# Shaping a nanobody's interface with an addiction module antidote protein

The starting design was a 113-residue nanobody with no well-defined modelled position on its target, an addiction module antidote protein from Gammaproteobacteria. All structures and binding effects described here were predicted by computation, not measured in a laboratory.

Target sequence: MALKLEPFNPVEMLETDDEIAHFLAEAYLDDDPAVFVLALGDVVKKKGVAQLARQTGLSRESLYKTFNGRVQPRWDTVHRLLKSLGVKLTVAA

Starting nanobody: QVQLQESGGGLVQAGGSLRLSCAASGNILSNTPAGWYRQAPGKEREFVAAILGSGFTLYADSVKGRFTISRDNAKNTVYLQMNSLKPEDTAVYYCASKFGLYWGQGTQVTVSS

Predicted starting complex, target first:
Amino acid sequence: MALKLEPFNPVEMLETDDEIAHFLAEAYLDDDPAVFVLALGDVVKKKGVAQLARQTGLSRESLYKTFNGRVQPRWDTVHRLLKSLGVKLTVAA
Amino acid sequence: QVQLQESGGGLVQAGGSLRLSCAASGNILSNTPAGWYRQAPGKEREFVAAILGSGFTLYADSVKGRFTISRDNAKNTVYLQMNSLKPEDTAVYYCASKFGLYWGQGTQVTVSS
Repeated sequence: MALKLEPFNPVEMLETDDEIAHFLAEAYLDDDPAVFVLALGDVVKKKGVAQLARQTGLSRESLYKTFNGRVQPRWDTVHRLLKSLGVKLTVAA
Repeated sequence: QVQLQESGGGLVQAGGSLRLSCAASGNILSNTPAGWYRQAPGKEREFVAAILGSGFTLYADSVKGRFTISRDNAKNTVYLQMNSLKPEDTAVYYCASKFGLYWGQGTQVTVSS
């Protein structure tokens, strides 16, 4: 049985790293934190789970859990993924 | 239990128009990502259009210029205006919110030539 990915969200229309960062920033502003987690998971699937596992040192199983279960991911997982994607988080004072 | 419900589907001739509506029983369409997806028989579900919490919109290339997504936050409702319909647009159309946390049951759109 082949792995069947759920379609989805608009990440398929995003071509550049800047577009991906903007999309994640929009998702981050939502009052529901699950929105950002789902958006990040979809970006990870678009970029390739195997590639990001190699870049981050995370297992493929961990990456699938991050976007499959709607669980609260560990912050270190989120941080590693964002660094690999070239996304910089800042805090506005 | 919070749910999404699509309406407005039907049979239309090529070149015609339909307007789909998506209503929610709870507050899951206001100021949050929402979108439309479609699935033709034997094909995978594909992205059609999305509106983000800010109001920013995205469209699949196949529908740009023909479809318009919009939202009425006061009515907790999202719309898809479909113009210049083609037989290739025939599908079940699904509403989703919060990047797929909530899905509707789908509404059939059939475009005859």

Residues are numbered sequentially along each chain, not by an antibody scheme. Each mutant was built from, and compared with, the best design so far, called the working design.

## CDR2 and CDR3 against the target's helices

For S54R+L58I, the prediction was improved binding. The nanobody now took up a defined position, with its Arg54 against target Glu26 and Leu29 and its Ile58 against target Pro10 and Met13. Arginine plausibly suited the acidic neighborhood and isoleucine the nonpolar one, though their contributions could not be separated. Both CDR2 edits were carried forward.

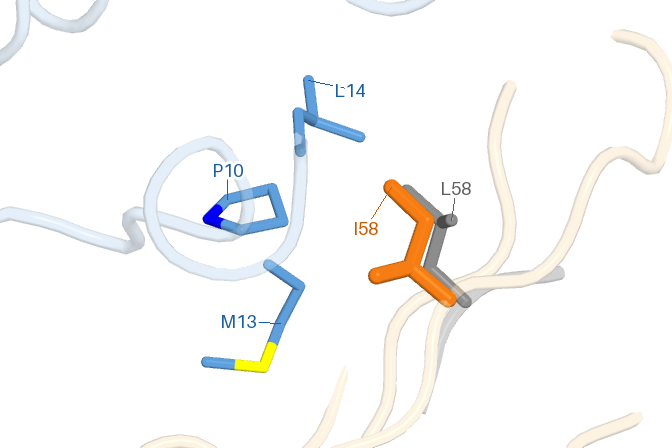
L58I beside target Pro10, Met13 and Leu14, with the old side chain gray, the new one orange and target residues blue. Only one of the repeated predictions is pictured each time, with dashes for its possible hydrogen bonds; the description keeps to bonds found in a majority of the models.

With G35R+F99Y, the nanobody was predicted to bind far less tightly. Binder Gly35 had made no consistent contact, whereas binder Phe99 had occupied a hydrophobic patch formed by target Pro10, Phe23, Val35, Leu38 and Ala39. The mutant could not be placed reliably, leaving the responsible edit unclear, and it was dropped.

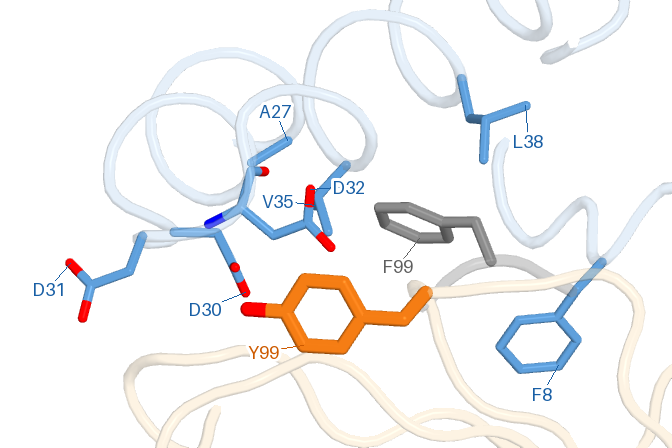
F99Y overlaid on the earlier pose, near target Phe8, Ala27, Val35 and Leu38.

Under K98N+L101R, computed affinity moved downward. Binder Lys98 had formed salt bridges with target Asp30 and Asp32, and binder Leu101 had rested on target Leu38. The mutant's position was uncertain, but losing the charge pairing or putting a charge beside leucine could each have been costly. Neither edit was kept.

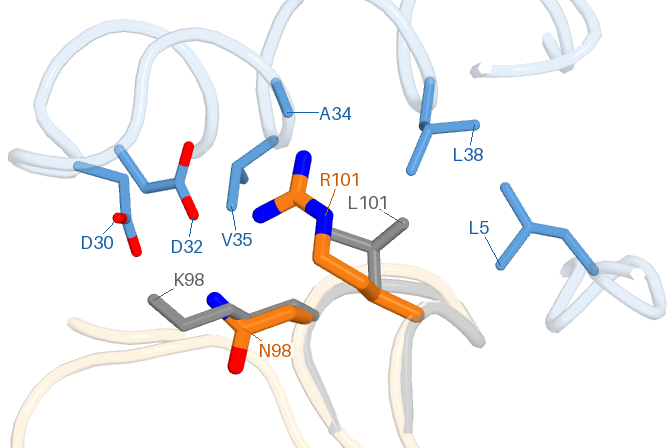
K98N+L101R overlaid on the earlier pose, near target Asp30, Asp32, Val35 and Leu38.

Taken together, F56V+L101D appeared to strongly disfavor modelled binding. Binder Phe56 had leaned on target His22, and binder Leu101 on target Leu38, but no dependable arrangement remained. Valine may have been too short, or aspartate too polar for a greasy contact. The working design stayed unchanged.

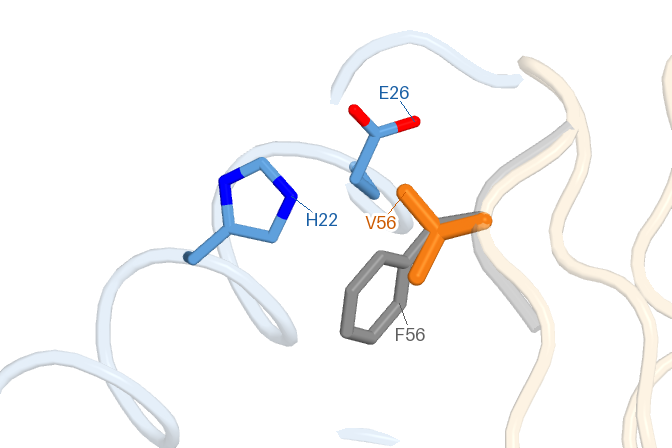
F56V overlaid on the earlier pose, near target His22 and Glu26.

## CDR1 and the surface around target Pro10

T32N+P33A impaired predicted binding. Binder Thr32 had hydrogen-bonded to target Asp30, while binder Pro33 had touched target Val35. Proline restricts the backbone, so alanine might have loosened CDR1, although the mutant gave no trustworthy complex in which to check. It was set aside.

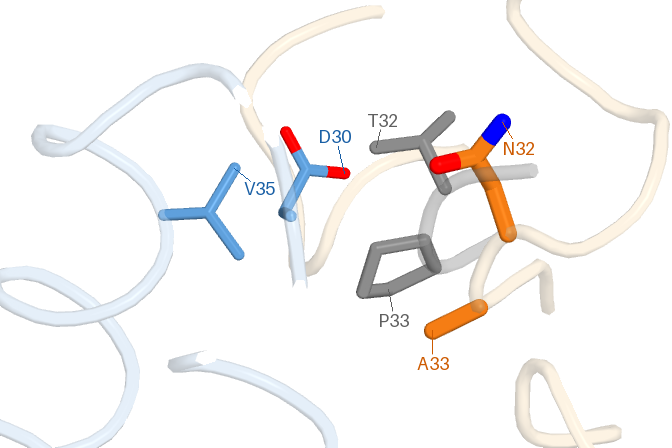
T32N+P33A beside target Asp30 and Val35.

The I58V+Y59F mutant's engagement with the target was expected to fade. Binder Ile58 had covered target Pro10 and Met13, and binder Tyr59 had only grazed that methionine. Trimming a methyl group and a hydroxyl left the placement unresolved, perhaps because the nonpolar packing became thinner. These edits were discarded.

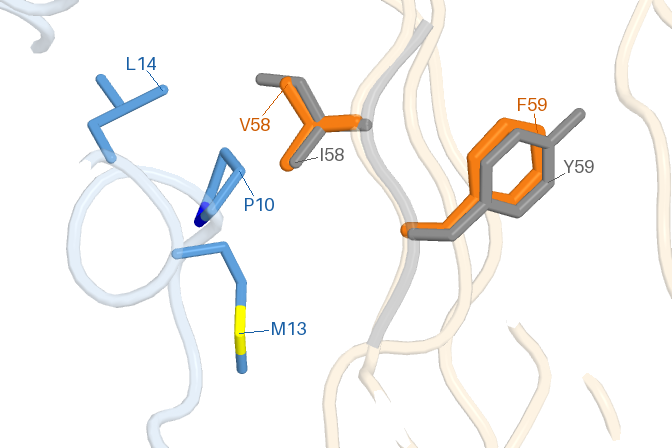
I58V+Y59F beside target Pro10, Met13 and Leu14.

For P33W+G35Y, the model indicated impaired binding. Large aromatic rings replaced binder Pro33, which had met target Val35, and binder Gly35, which had no regular partner. Crowding was a possible cause, but the mutant settled into no clear position. It was not retained.

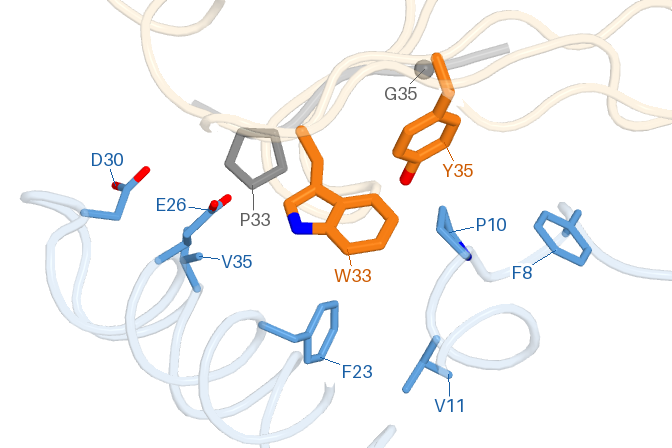
P33W+G35Y among target Phe8, Pro10, Phe23, Glu26 and Val35.

## The hydrophobic patch around target Phe23

With P33I+G53V+F99Y, the nanobody was predicted to bind more tightly. Binder Ile33 exchanged proline's contact with target Val35 for target Phe8, Phe23 and Ala27. Where glycine had lacked a stable contact, binder Val53 lay against target Glu26 and Leu29 and made a backbone hydrogen bond with the glutamate. Binder Tyr99 preserved the ring's hydrophobic contacts, reached target Phe8 and hydrogen-bonded to target Asp42. Nearby, binder Lys98 switched a salt bridge from target Asp32 to Asp31.

Fuller packing and the new hydrogen bonds could all have helped, and this mutant became the working design. Its tolerance of tyrosine also suggested that G35R had been the main liability in G35R+F99Y.

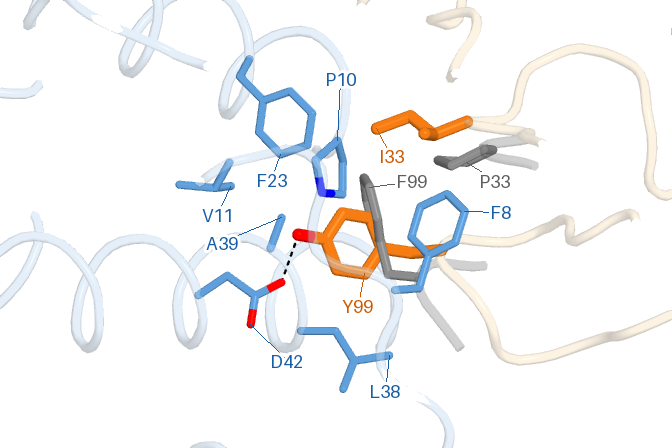
P33I+F99Y among target Phe8, Pro10, Phe23, Leu38, Ala39 and Asp42.

Under F56V+I58W+Y99L, computed affinity hardly moved. Binder Val56 lost touch with target His22, while binder Trp58 covered the same target residues as isoleucine had: Pro10, Met13, Leu14 and Phe23. Binder Leu99 held target Phe23, Val35, Leu38 and Ala39 but gave up Phe8, Pro10 and Asp42. Either the lost contacts were dispensable or the larger tryptophan compensated. The mutant was not adopted, but its tolerance of F56V cast suspicion on L101D in the earlier pairing.

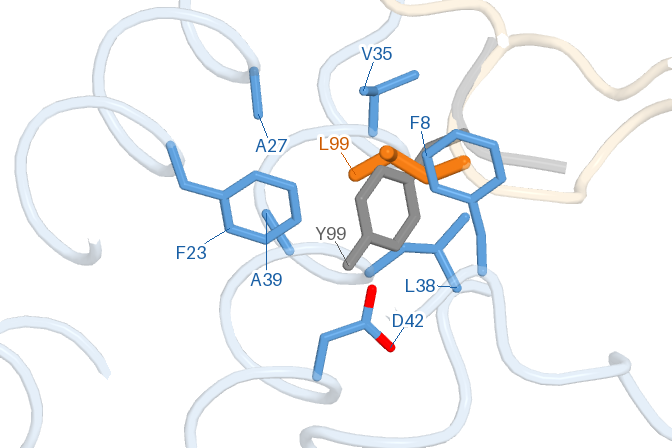
Y99L among target Phe8, Phe23, Val35, Leu38, Ala39 and Asp42.

## The target's acidic loop

As a pair, T32L+K98S appeared roughly neutral for modelled binding. Binder Leu32 replaced threonine's hydrogen bond to target Asp30 with simple packing. Binder Ser98 hydrogen-bonded to that aspartate, in place of lysine's salt bridges to target Asp30 and Asp31. Meanwhile, binder Asn31 gained hydrogen bonds to target Asp31, which may have offset the losses. The working design was left as it was.

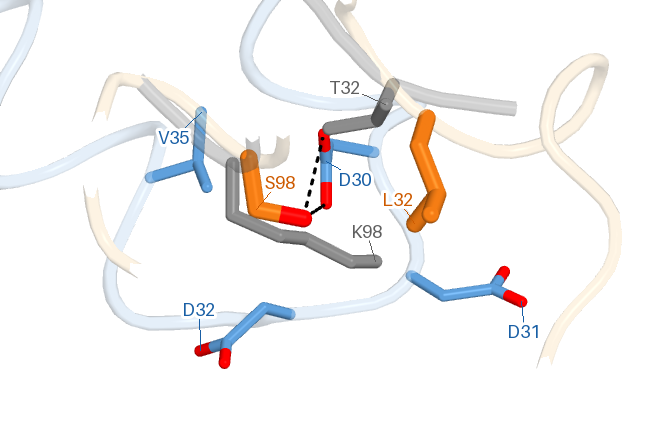
T32L+K98S beside target Asp30, Asp31, Asp32 and Val35.

I33L+V53Y left predicted binding about where it had been. Binder Leu33 retained target Ala27 but lost Phe8 and Phe23. Binder Tyr53 kept valine's contacts, including the backbone hydrogen bond, and extended to target Asp30. Both sites may have been permissive, or a gain may have cancelled a loss. Neither edit went forward.

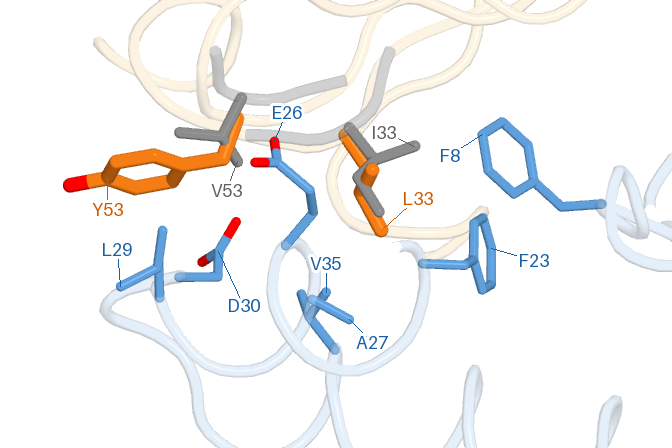
I33L+V53Y among target Phe8, Phe23, Glu26, Ala27, Leu29 and Asp30.

The G35D+K98R mutant's engagement with the target was expected to intensify greatly. Binder Arg98 maintained the salt bridge to target Asp30 and lay against Asp32, giving up lysine's links to target Asp31 and Val35. Binder Asp35 merely brushed target Pro10, much as glycine had brushed target Phe8. Binder Asn31 gained backbone and side-chain hydrogen bonds to target Asp31, while binder Ile33 and Tyr37 lost contact with target Phe8.

The contacts did not readily explain so large a gain, especially as the same bonds from binder Asn31 had appeared in the neutral T32L+K98S mutant. Both edits entered the working design, with neither singled out for credit.

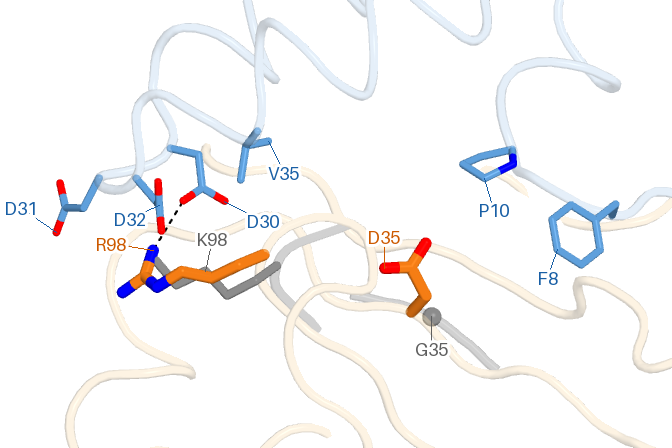
G35D+K98R among target Phe8, Pro10, Asp30, Asp31, Asp32 and Val35.

## The nonpolar center and its polar rim

For R54Q+Y99V, the prediction was severely impaired binding. Binder Gln54 still hydrogen-bonded to target Glu26 but could not reproduce arginine's salt bridge. Binder Val99 touched target Val35, Leu38 and Ala39, yet no longer reached Pro10, Phe23 or Asp42, and binder Asn31 let go of target Asp31. Leucine at binder position 99 had still reached target Phe23, so valine may have been too small, though the missing charge could also have mattered. The mutant was dropped.

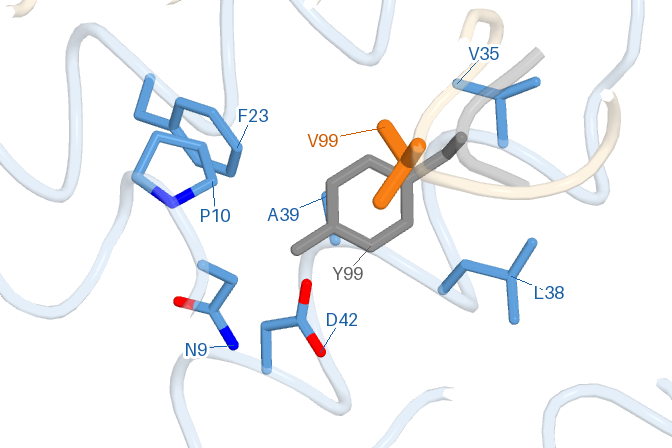
Y99V among target Pro10, Phe23, Val35, Leu38, Ala39 and Asp42.

With N31D+T32D, the nanobody was predicted to bind much less tightly. Binder Asn31 and Thr32 had hydrogen-bonded to target Asp31 and Asp30, respectively, and the mutant lacked a convincing bound position. Repulsion was a likely reason, since the edits put negative charges where the binder had faced an acidic loop. They were not kept.

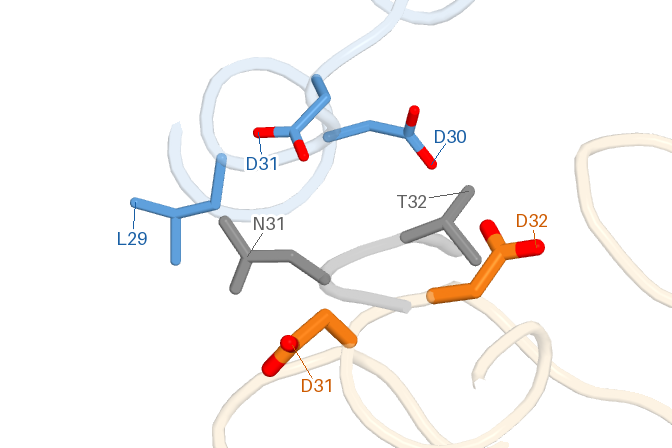
N31D+T32D beside target Leu29, Asp30 and Asp31.

Under T32V+F56W+Y99F, computed affinity moved sharply downward. The edits removed the binder hydroxyls at positions that had hydrogen-bonded to target Asp30 and Asp42, and enlarged the ring beside target His22. No reliable complex emerged. Each hydrogen bond had been lost before in a neutral mutant, so their combined loss or the bulk of binder Trp56 may have been responsible. The working design stood.

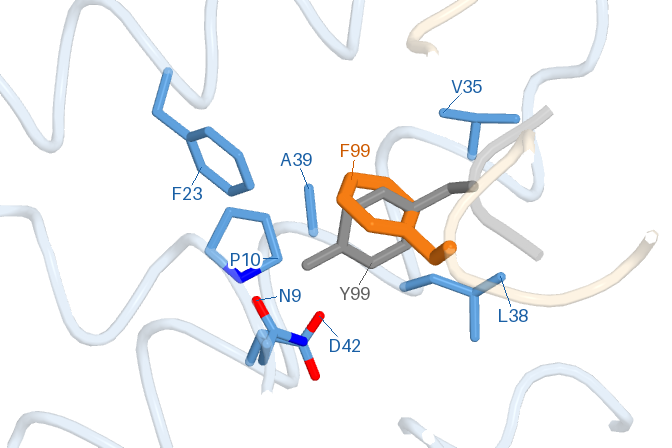
Y99F among target Pro10, Phe23, Val35, Leu38, Ala39 and Asp42.

Taken together, A50F+L52M appeared to heavily disfavor modelled binding. Binder Ala50 had scarcely reached target Pro10, whereas phenylalanine pressed on both Pro10 and Phe23. Binder Met52 added target Ala27 to leucine's contacts with target Phe23 and Glu26. However, the nanobody shifted, and its Asn31 lost hold of target Asp31. The extra bulk may have displaced the binder from a better fit, a reminder that added contacts need not help. This mutant was discarded.

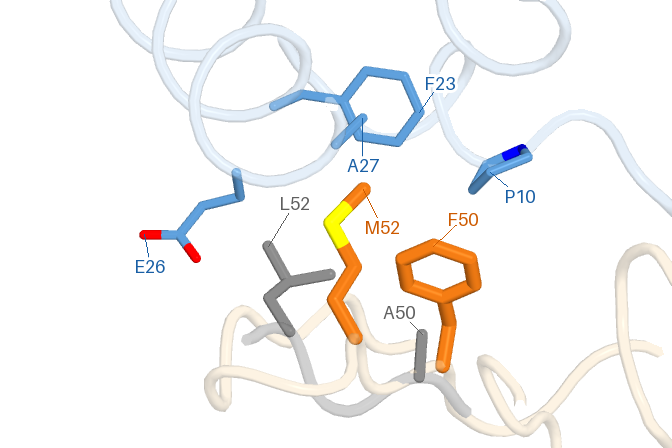
A50F+L52M beside target Pro10, Phe23, Glu26 and Ala27.

## The whole interface

The best design overall was the one produced by G35D+K98R, carrying P33I+G35D+G53V+S54R+L58I+K98R+F99Y relative to the start. It was predicted to bind far better than the starting nanobody, with moderate confidence in the modelled interface.

Final nanobody: QVQLQESGGGLVQAGGSLRLSCAASGNILSNTIADWYRQAPGKEREFVAAILVRGFTIYADSVKGRFTISRDNAKNTVYLQMNSLKPEDTAVYYCASRYGLYWGQGTQVTVSS

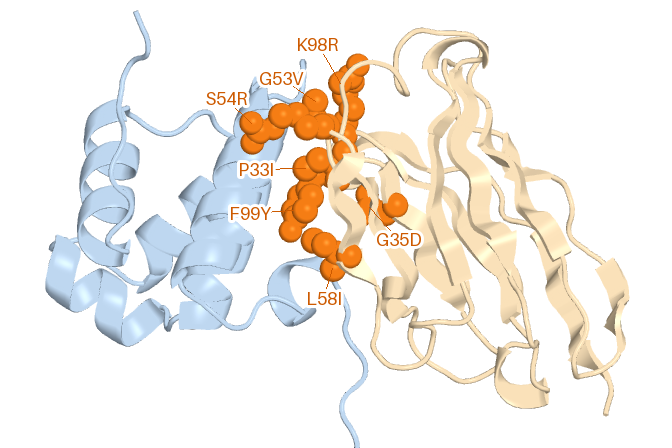
The final complex, with the target pale blue, the binder pale orange and side chains that differ from the start as orange spheres.

The predictions favored a binder that covered the target's hydrophobic patch while complementing its acidic rim. At the center, that meant a large side chain at binder position 99, with tyrosine both reaching target Phe23 and bonding to target Asp42. Nonpolar residues at binder positions 33, 52, 58 and 101 surrounded it, and the binder's framework Phe47 lay along target Pro7, Pro10 and Met13. At the rim, the favored arrangement paired binder Arg54 with target Glu26 and binder Arg98 with target Asp30. Binder Asn31 and Thr32 supplied uncharged hydrogen-bonding groups, and binder Val53 packed against target Leu29.

Because edits always came in groups, the warnings remained inferences. The predictions disfavored mutants with acidic residues at binder positions 31 and 32, either charge at 101, bulky side chains at 35 or 50, or a small residue at 99 combined with loss of the positive charge at 54.